# Substitutions in a nanobody against a molybdopterin synthase sulfur carrier subunit

The starting design is a 120-residue nanobody with no confidently predicted position on its target, the molybdopterin synthase sulfur carrier subunit from Chloroflexota. All structures and outcomes here are computed, and none comes from an assay. Numbering is sequential along each chain.

Target: MPLTVVVEFHGVPTVPITSKTIIFTSEQGNRITVRDVIEELLIIEPRLGGTIIDSDNNLLLSSYLGNINGEKFIEGNLDEMKDGDSLIVIPRMAGG

Starting design: QVQLQESGGGLVQPGGSLRLSCTASESVSSDDNQGWYRQISGKERELVARIIGDEGKTDYSDSVKGRFTITRDNTKNTVYLQMNSLKRGDTAVYYCNARLQDPDDYIIIWGQGTQVTVSS

The predicted pose of the binder on its target:
Amino acid sequence: MPLTVVVEFHGVPTVPITSKTIIFTSEQGNRITVRDVIEELLIIEPRLGGTIIDSDNNLLLSSYLGNINGEKFIEGNLDEMKDGDSLIVIPRMAGG
Amino acid sequence: QVQLQESGGGLVQPGGSLRLSCTASESVSSDDNQGWYRQISGKERELVARIIGDEGKTDYSDSVKGRFTITRDNTKNTVYLQMNSLKRGDTAVYYCNARLQDPDDYIIIWGQGTQVTVSS
């Protein structure tokens, strides 16, 4: 069964995309994680590497936050994503 | 919907060679990414080689660099994996993959897999 996720960038003006739907055509029950989504984002838009994504580790750079469905901030990249989930990427506010 | 068909797998001795083919049922855009992954029994599927975008940039896992070569023939809708100097550790099911870009969508499609067994 296909697994559909949406990635949204909020308040990130340097990114040429604001929203992207990624469809993993399912075979044999593979578990999809944030790492899998980040890997596809780097293929879609390589310029995210070094700007928003640490391409060596497939993590968001520390200046950004990821949130699933507006409900849960991710830690690292092993959080599972389910069909219909949104990964929301926003800048971390550096207060000082 | 695009379908992918692998062929060319089989049994080969260590040091031998195989050429895998992956034919798409329809033309795949030059902007789309195509590649080969493998699943060693008991492990997660891993990248072997891919061709990225219309510039044809290639990417290989460290374990296959210098031994495997990916090529694409757009006139035949076919991607090839030439596998030389095969080792027992290359034994796996090899999967063809395509990543198709629509204006709003990005679709990842897998083939059914072809078994490669390296054994004496």

## Ala54, Leu106, His107 and Val108

The first design puts alanine in place of Asp54, leucine in place of Tyr106, histidine in place of Ile107 and valine in place of Ile108. The result is tighter predicted binding, and all four are carried forward.

CDR3 now lies along a target strand. Leu106 forms backbone hydrogen bonds with target Thr21 and Ile23 and packs against Ile22 and Ile44. Val108 continues the pairing with target Ile23 and Thr25 and packs against Phe24 and Glu40. His107 rests on target Ile23, while Ala54 in CDR2 makes no steady contact. Smaller side chains at 106 and 108 may let the backbones meet, though no substitution is isolated.

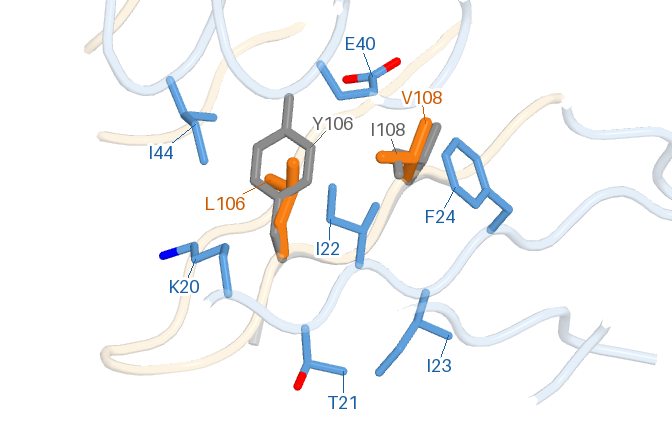
Leucine in place of Tyr106 and valine in place of Ile108 (old side chains gray, new orange) beside target Lys20 to Phe24, Glu40 and Ile44 (blue). The close-ups each come from a single predicted structure, whose polar contacts are dashed; the discussion ignores those that don't recur across predictions.

## Glu104, Arg105 and Ile108

With glutamate in place of Asp104, arginine in place of Asp105 and isoleucine in place of Val108, the predicted hold is far looser than that of the best design so far. No confident pose remains. Asp104 and Val108 both pair with the target backbone, and longer side chains may disturb that fit.

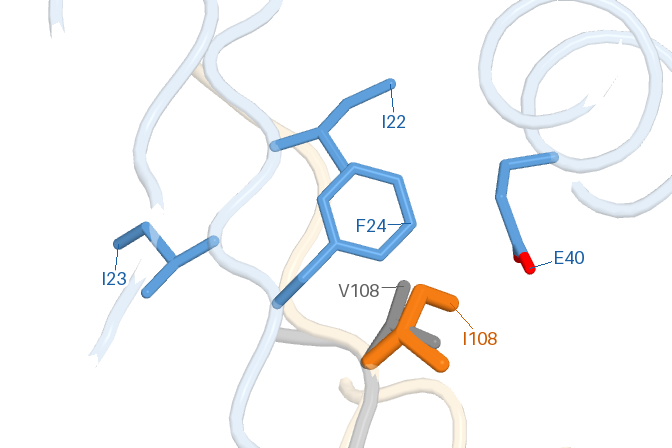
Isoleucine in place of Val108, laid onto the earlier pose, near target Ile22, Phe24 and Glu40.

## Arg105, Val106 and Pro109

Arginine in place of Asp105, valine in place of Leu106 and proline in place of Ile109 leave predicted affinity much lower. The binder has no reliable placement. Valine may fall short of target Ile22 and Ile44, and proline could distort the paired strand.

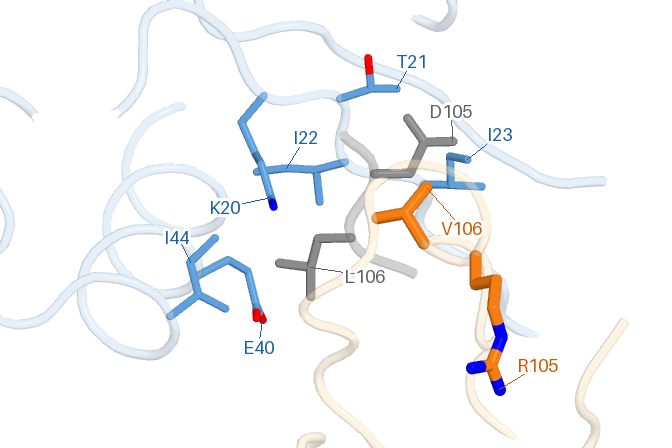
Valine in place of Leu106 and arginine in place of Asp105, laid onto the earlier pose, near target Lys20 to Ile23 and Ile44.

## Pro33, Gln99, Gly105 and Asp108

With proline in place of Asn33, glutamine in place of Arg99, glycine in place of Asp105 and aspartate in place of Val108, predicted binding worsens sharply. The pose becomes uncertain. Glutamine cannot reproduce Arg99's salt bridge with target Glu40, and Asp108 would bring a like charge beside that glutamate.

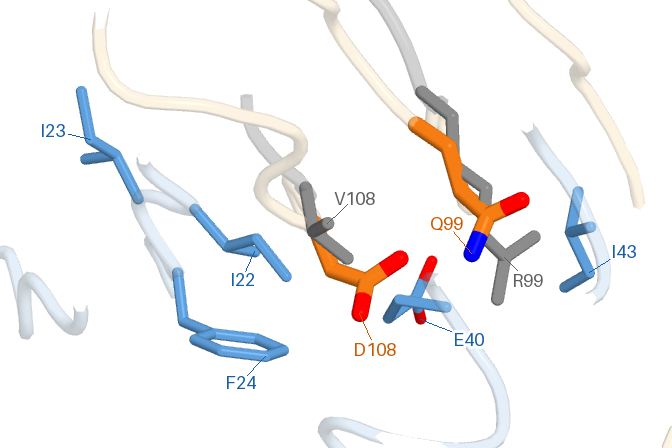
Aspartate in place of Val108 and glutamine in place of Arg99, laid onto the earlier pose, near target Phe24, Glu40 and Ile43.

## Asn101

By the model's reckoning, asparagine in place of Gln101 makes a stronger binder, and it is retained. Both CDR3 amides hydrogen-bond to target Lys20 and pack against Ile44, so the contacts do not explain the gain. The shorter side chain may lose less freedom on binding.

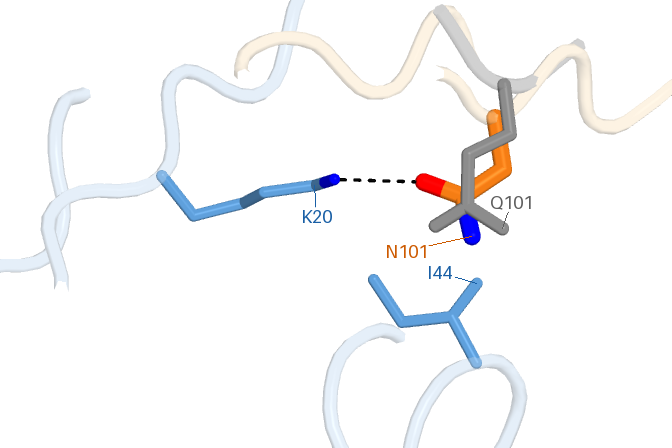
Asparagine in place of Gln101 near target Lys20 and Ile44.

## Pro30, Asp101, Thr105 and Ser107

With proline in place of Ser30, aspartate in place of Asn101, threonine in place of Asp105 and serine in place of His107, the binder is expected to bind worse. Asp101 gains a salt bridge with target Lys20, and Thr105 packs on Thr21 and Ile23. However, Ser107 only grazes target Ile23, and losing the histidine's packing may outweigh those gains. Position 30 stays out of steady contact.

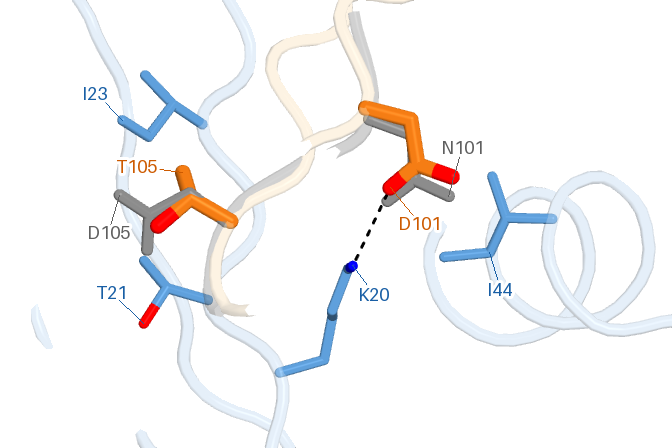
Aspartate in place of Asn101 and threonine in place of Asp105 near target Lys20, Thr21, Ile23 and Ile44.

## Asn32, Thr102 and Val105

Asparagine in place of Asp32, threonine in place of Asp102 and valine in place of Asp105 produce tighter predicted binding. All three enter the best design so far. Val105 packs on target Thr21 and Ile23, where aspartate only brushed Lys20 and Thr21. Thr102 keeps a backbone hydrogen bond to target Lys20, and Asn32 in CDR1 makes no steady contact. Valine suits strands and nonpolar neighbours, but removing three negative charges may also contribute.

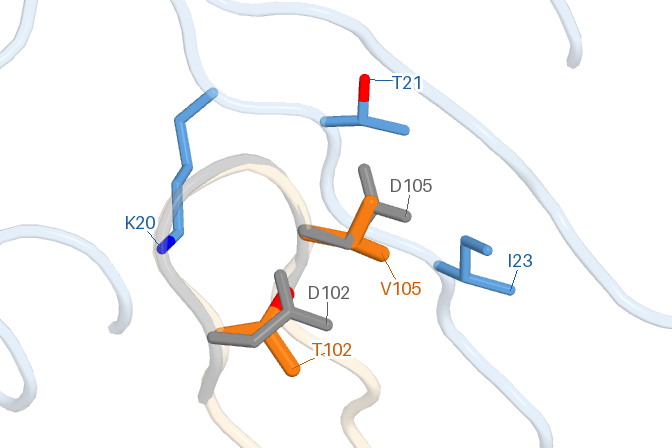
Valine in place of Asp105 and threonine in place of Asp102 near target Lys20, Thr21 and Ile23.

## Ile102, Tyr104 and Thr108

With isoleucine in place of Thr102, tyrosine in place of Asp104 and threonine in place of Val108, the modelled hold is far looser. No dependable pose emerges. Threonine matches valine's shape but would bring a hydroxyl against target Phe24, while the other substitutions may unsettle the loop near Lys20.

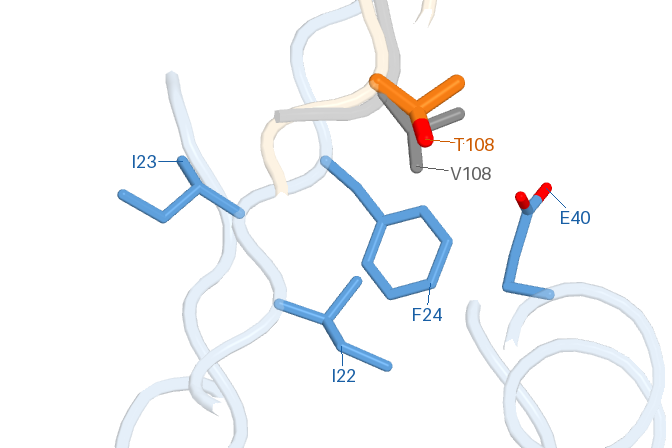
Threonine in place of Val108, laid onto the earlier pose, near target Ile22, Phe24 and Glu40.

## Arg33, Gly104, Met106 and Leu109

Arginine in place of Asn33, glycine in place of Asp104, methionine in place of Leu106 and leucine in place of Ile109 leave computed affinity much lower. The placement is again unresolved. Flexible glycine and methionine may loosen the segment that pairs with target Thr21 and Ile23.

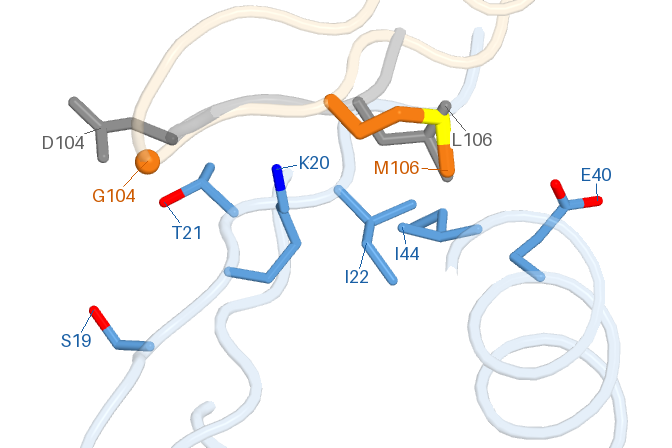
Methionine in place of Leu106 and glycine in place of Asp104 near target Ser19 to Ile22 and Ile44.

## Ala57

With alanine in place of Lys57, predicted binding holds, and the substitution is not adopted. Neither side chain at this CDR2 position touches the target steadily. Val105 loses its packing on target Thr21 without evident cost.

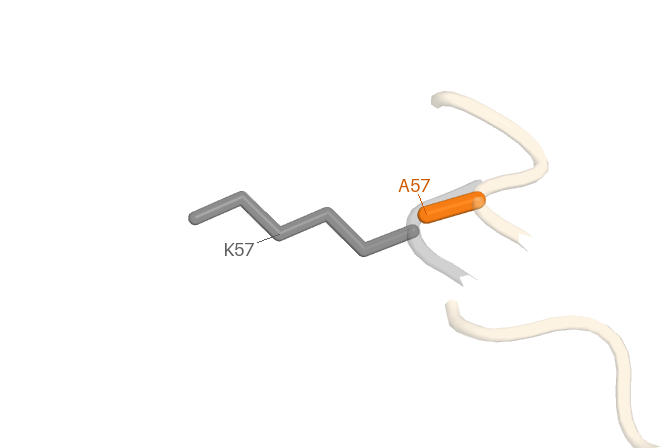
Alanine in place of Lys57, with no target residue close enough to draw.

## Ile28, Ala101 and Ile107

By the model's reckoning, isoleucine in place of Val28, alanine in place of Asn101 and isoleucine in place of His107 make a far weaker binder. It has no settled pose. Alanine cannot supply the amide's hydrogen bond to target Lys20, and isoleucine may fit target Ile23 less well than histidine does.

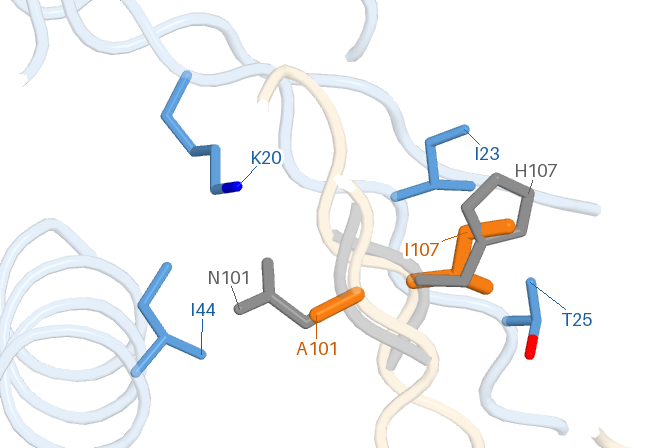
Isoleucine in place of His107 and alanine in place of Asn101 near target Lys20, Ile23, Thr25 and Ile44.

## His99, Ala102 and Tyr103

With histidine in place of Arg99, alanine in place of Thr102 and tyrosine in place of Pro103, the binder is expected to bind worse. His99 still packs on target Ile43 but offers Glu40 a hydrogen bond instead of a salt bridge. Positions 102 and 103 release target Lys20, Asn101 leaves target Ile44, and Asp104 and Gln112 lose backbone bonds. New contacts, including a salt bridge from framework Glu44 to target Arg31, apparently do not compensate.

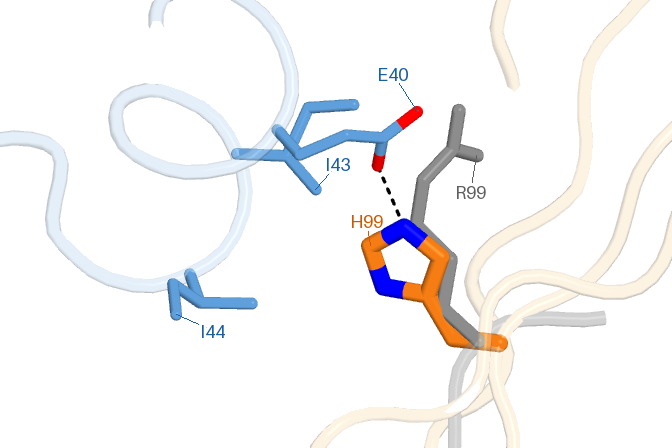
Histidine in place of Arg99 near target Glu40, Ile43 and Ile44.

## Met99, Ser103 and Glu109

Methionine in place of Arg99, serine in place of Pro103 and glutamate in place of Ile109 produce much weaker predicted binding. The model cannot place the binder confidently. Methionine has no charge to offer target Glu40, and serine may relax a turn that proline holds beside target Lys20.

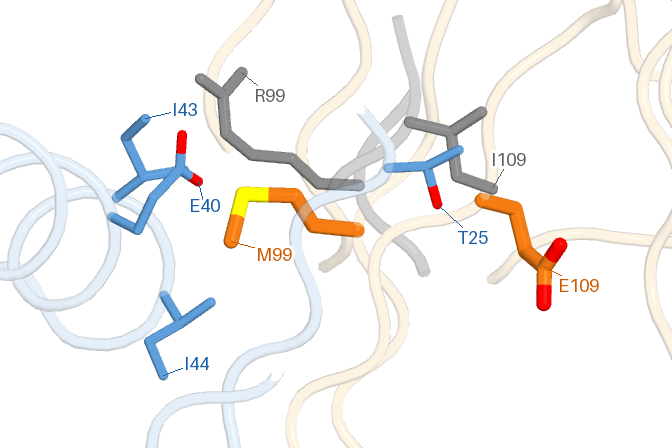
Methionine in place of Arg99 and glutamate in place of Ile109 near target Thr25, Glu40, Ile43 and Ile44.

## Ile103, Ser104, Ile105 and Tyr108

With isoleucine in place of Pro103, serine in place of Asp104, isoleucine in place of Val105 and tyrosine in place of Val108, the predicted hold is far looser. No clear pose survives. Tyrosine may crowd target Phe24 and Glu40, although three other interface residues change with it.

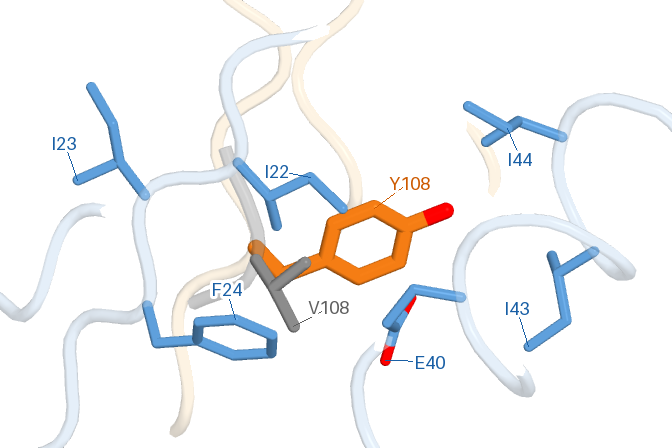
Tyrosine in place of Val108, laid onto the earlier pose, near target Ile22 to Phe24, Glu40 and Ile44.

## Ile28

Isoleucine in place of Val28 leaves predicted affinity about where it was, and valine stays. This CDR1 position makes no steady contact either way. The earlier loss with Ile28 therefore probably comes from Ala101, Ile107 or both.

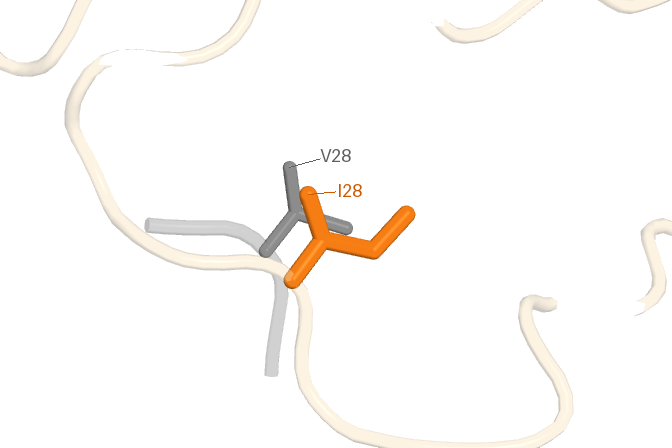
Isoleucine in place of Val28, with no target residue within drawing range.

## Gly99, Gly104 and Met107

With glycine in place of Arg99, glycine in place of Asp104 and methionine in place of His107, predicted binding worsens greatly. Gly104 keeps the backbone bond to target Thr21, but Gly99 loses target Glu40 and Ile43, and Met107 packs on Thr25 instead of Ile23. Binder Glu44 loses its salt bridge with target Arg35, while Pro103 and Val105 also lose contacts. New packing by Asn33, Arg50 and Leu106 seems insufficient to offset this.

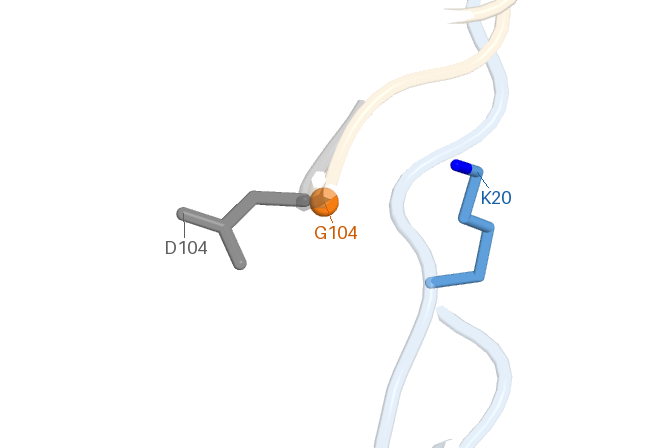
Glycine in place of Asp104 near target Lys20.

## Ile102, Tyr104, Thr108 and Val109

With isoleucine in place of Thr102, tyrosine in place of Asp104, threonine in place of Val108 and valine in place of Ile109, the model expects a far weaker binder. As with the first three substitutions alone, the pose is undefined. Shortening Ile109, which only skims target Thr25, does not restore it.

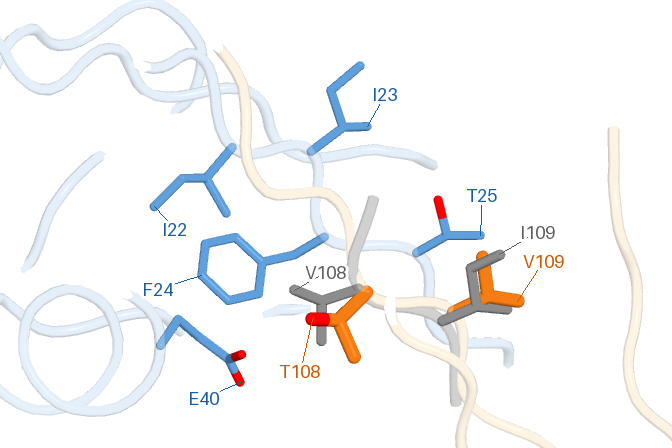
Threonine in place of Val108 and valine in place of Ile109, laid onto the earlier pose, near target Ile22 to Thr25 and Glu40.

## What the predictions favor

The best design overall carries Asn32, Ala54, Asn101, Thr102, Val105, Leu106, His107 and Val108. It is predicted to bind far better than the start, with a moderately confident interface.

Final design: QVQLQESGGGLVQPGGSLRLSCTASESVSSDNNQGWYRQISGKERELVARIIGAEGKTDYSDSVKGRFTITRDNTKNTVYLQMNSLKRGDTAVYYCNARLNTPDVLHVIWGQGTQVTVSS

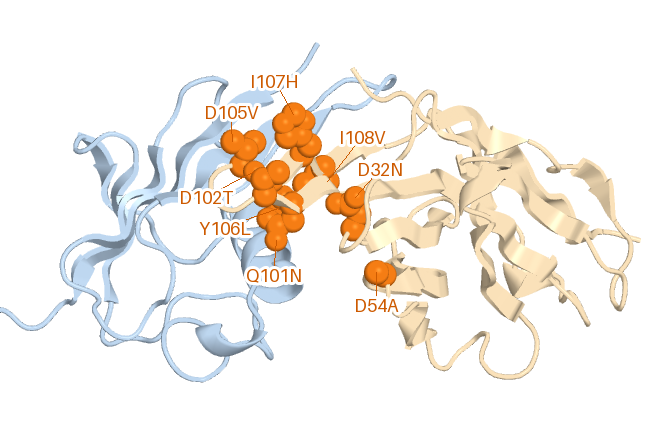
The final complex, with the target pale blue, the binder pale orange and side chains that differ from the start as orange spheres.

The predictions favor a binder strand that pairs with target Thr21, Ile23 and Thr25 through the backbones of Asp104, Leu106, Val108 and framework Trp110, with Gln112 reaching target Glu27 and Gln28. Binder positions 105, 106 and 108 suit modest aliphatic side chains (valine, leucine and valine), and 107 suits histidine against target Ile23. Position 101 suits a short amide near target Lys20, which the backbones of Thr102 and Pro103 also engage. Binder Arg99 and Glu44 supply charges complementary to target Glu40 and Arg35.

The predictions disfavor larger or polar residues at 108 and replacement of Arg99, Pro103, Asp104, Leu106 or His107, though these substitutions occur only in combinations, so their individual costs are uncertain. The single substitutions at 28 and 57, away from the interface, offer no predicted gain.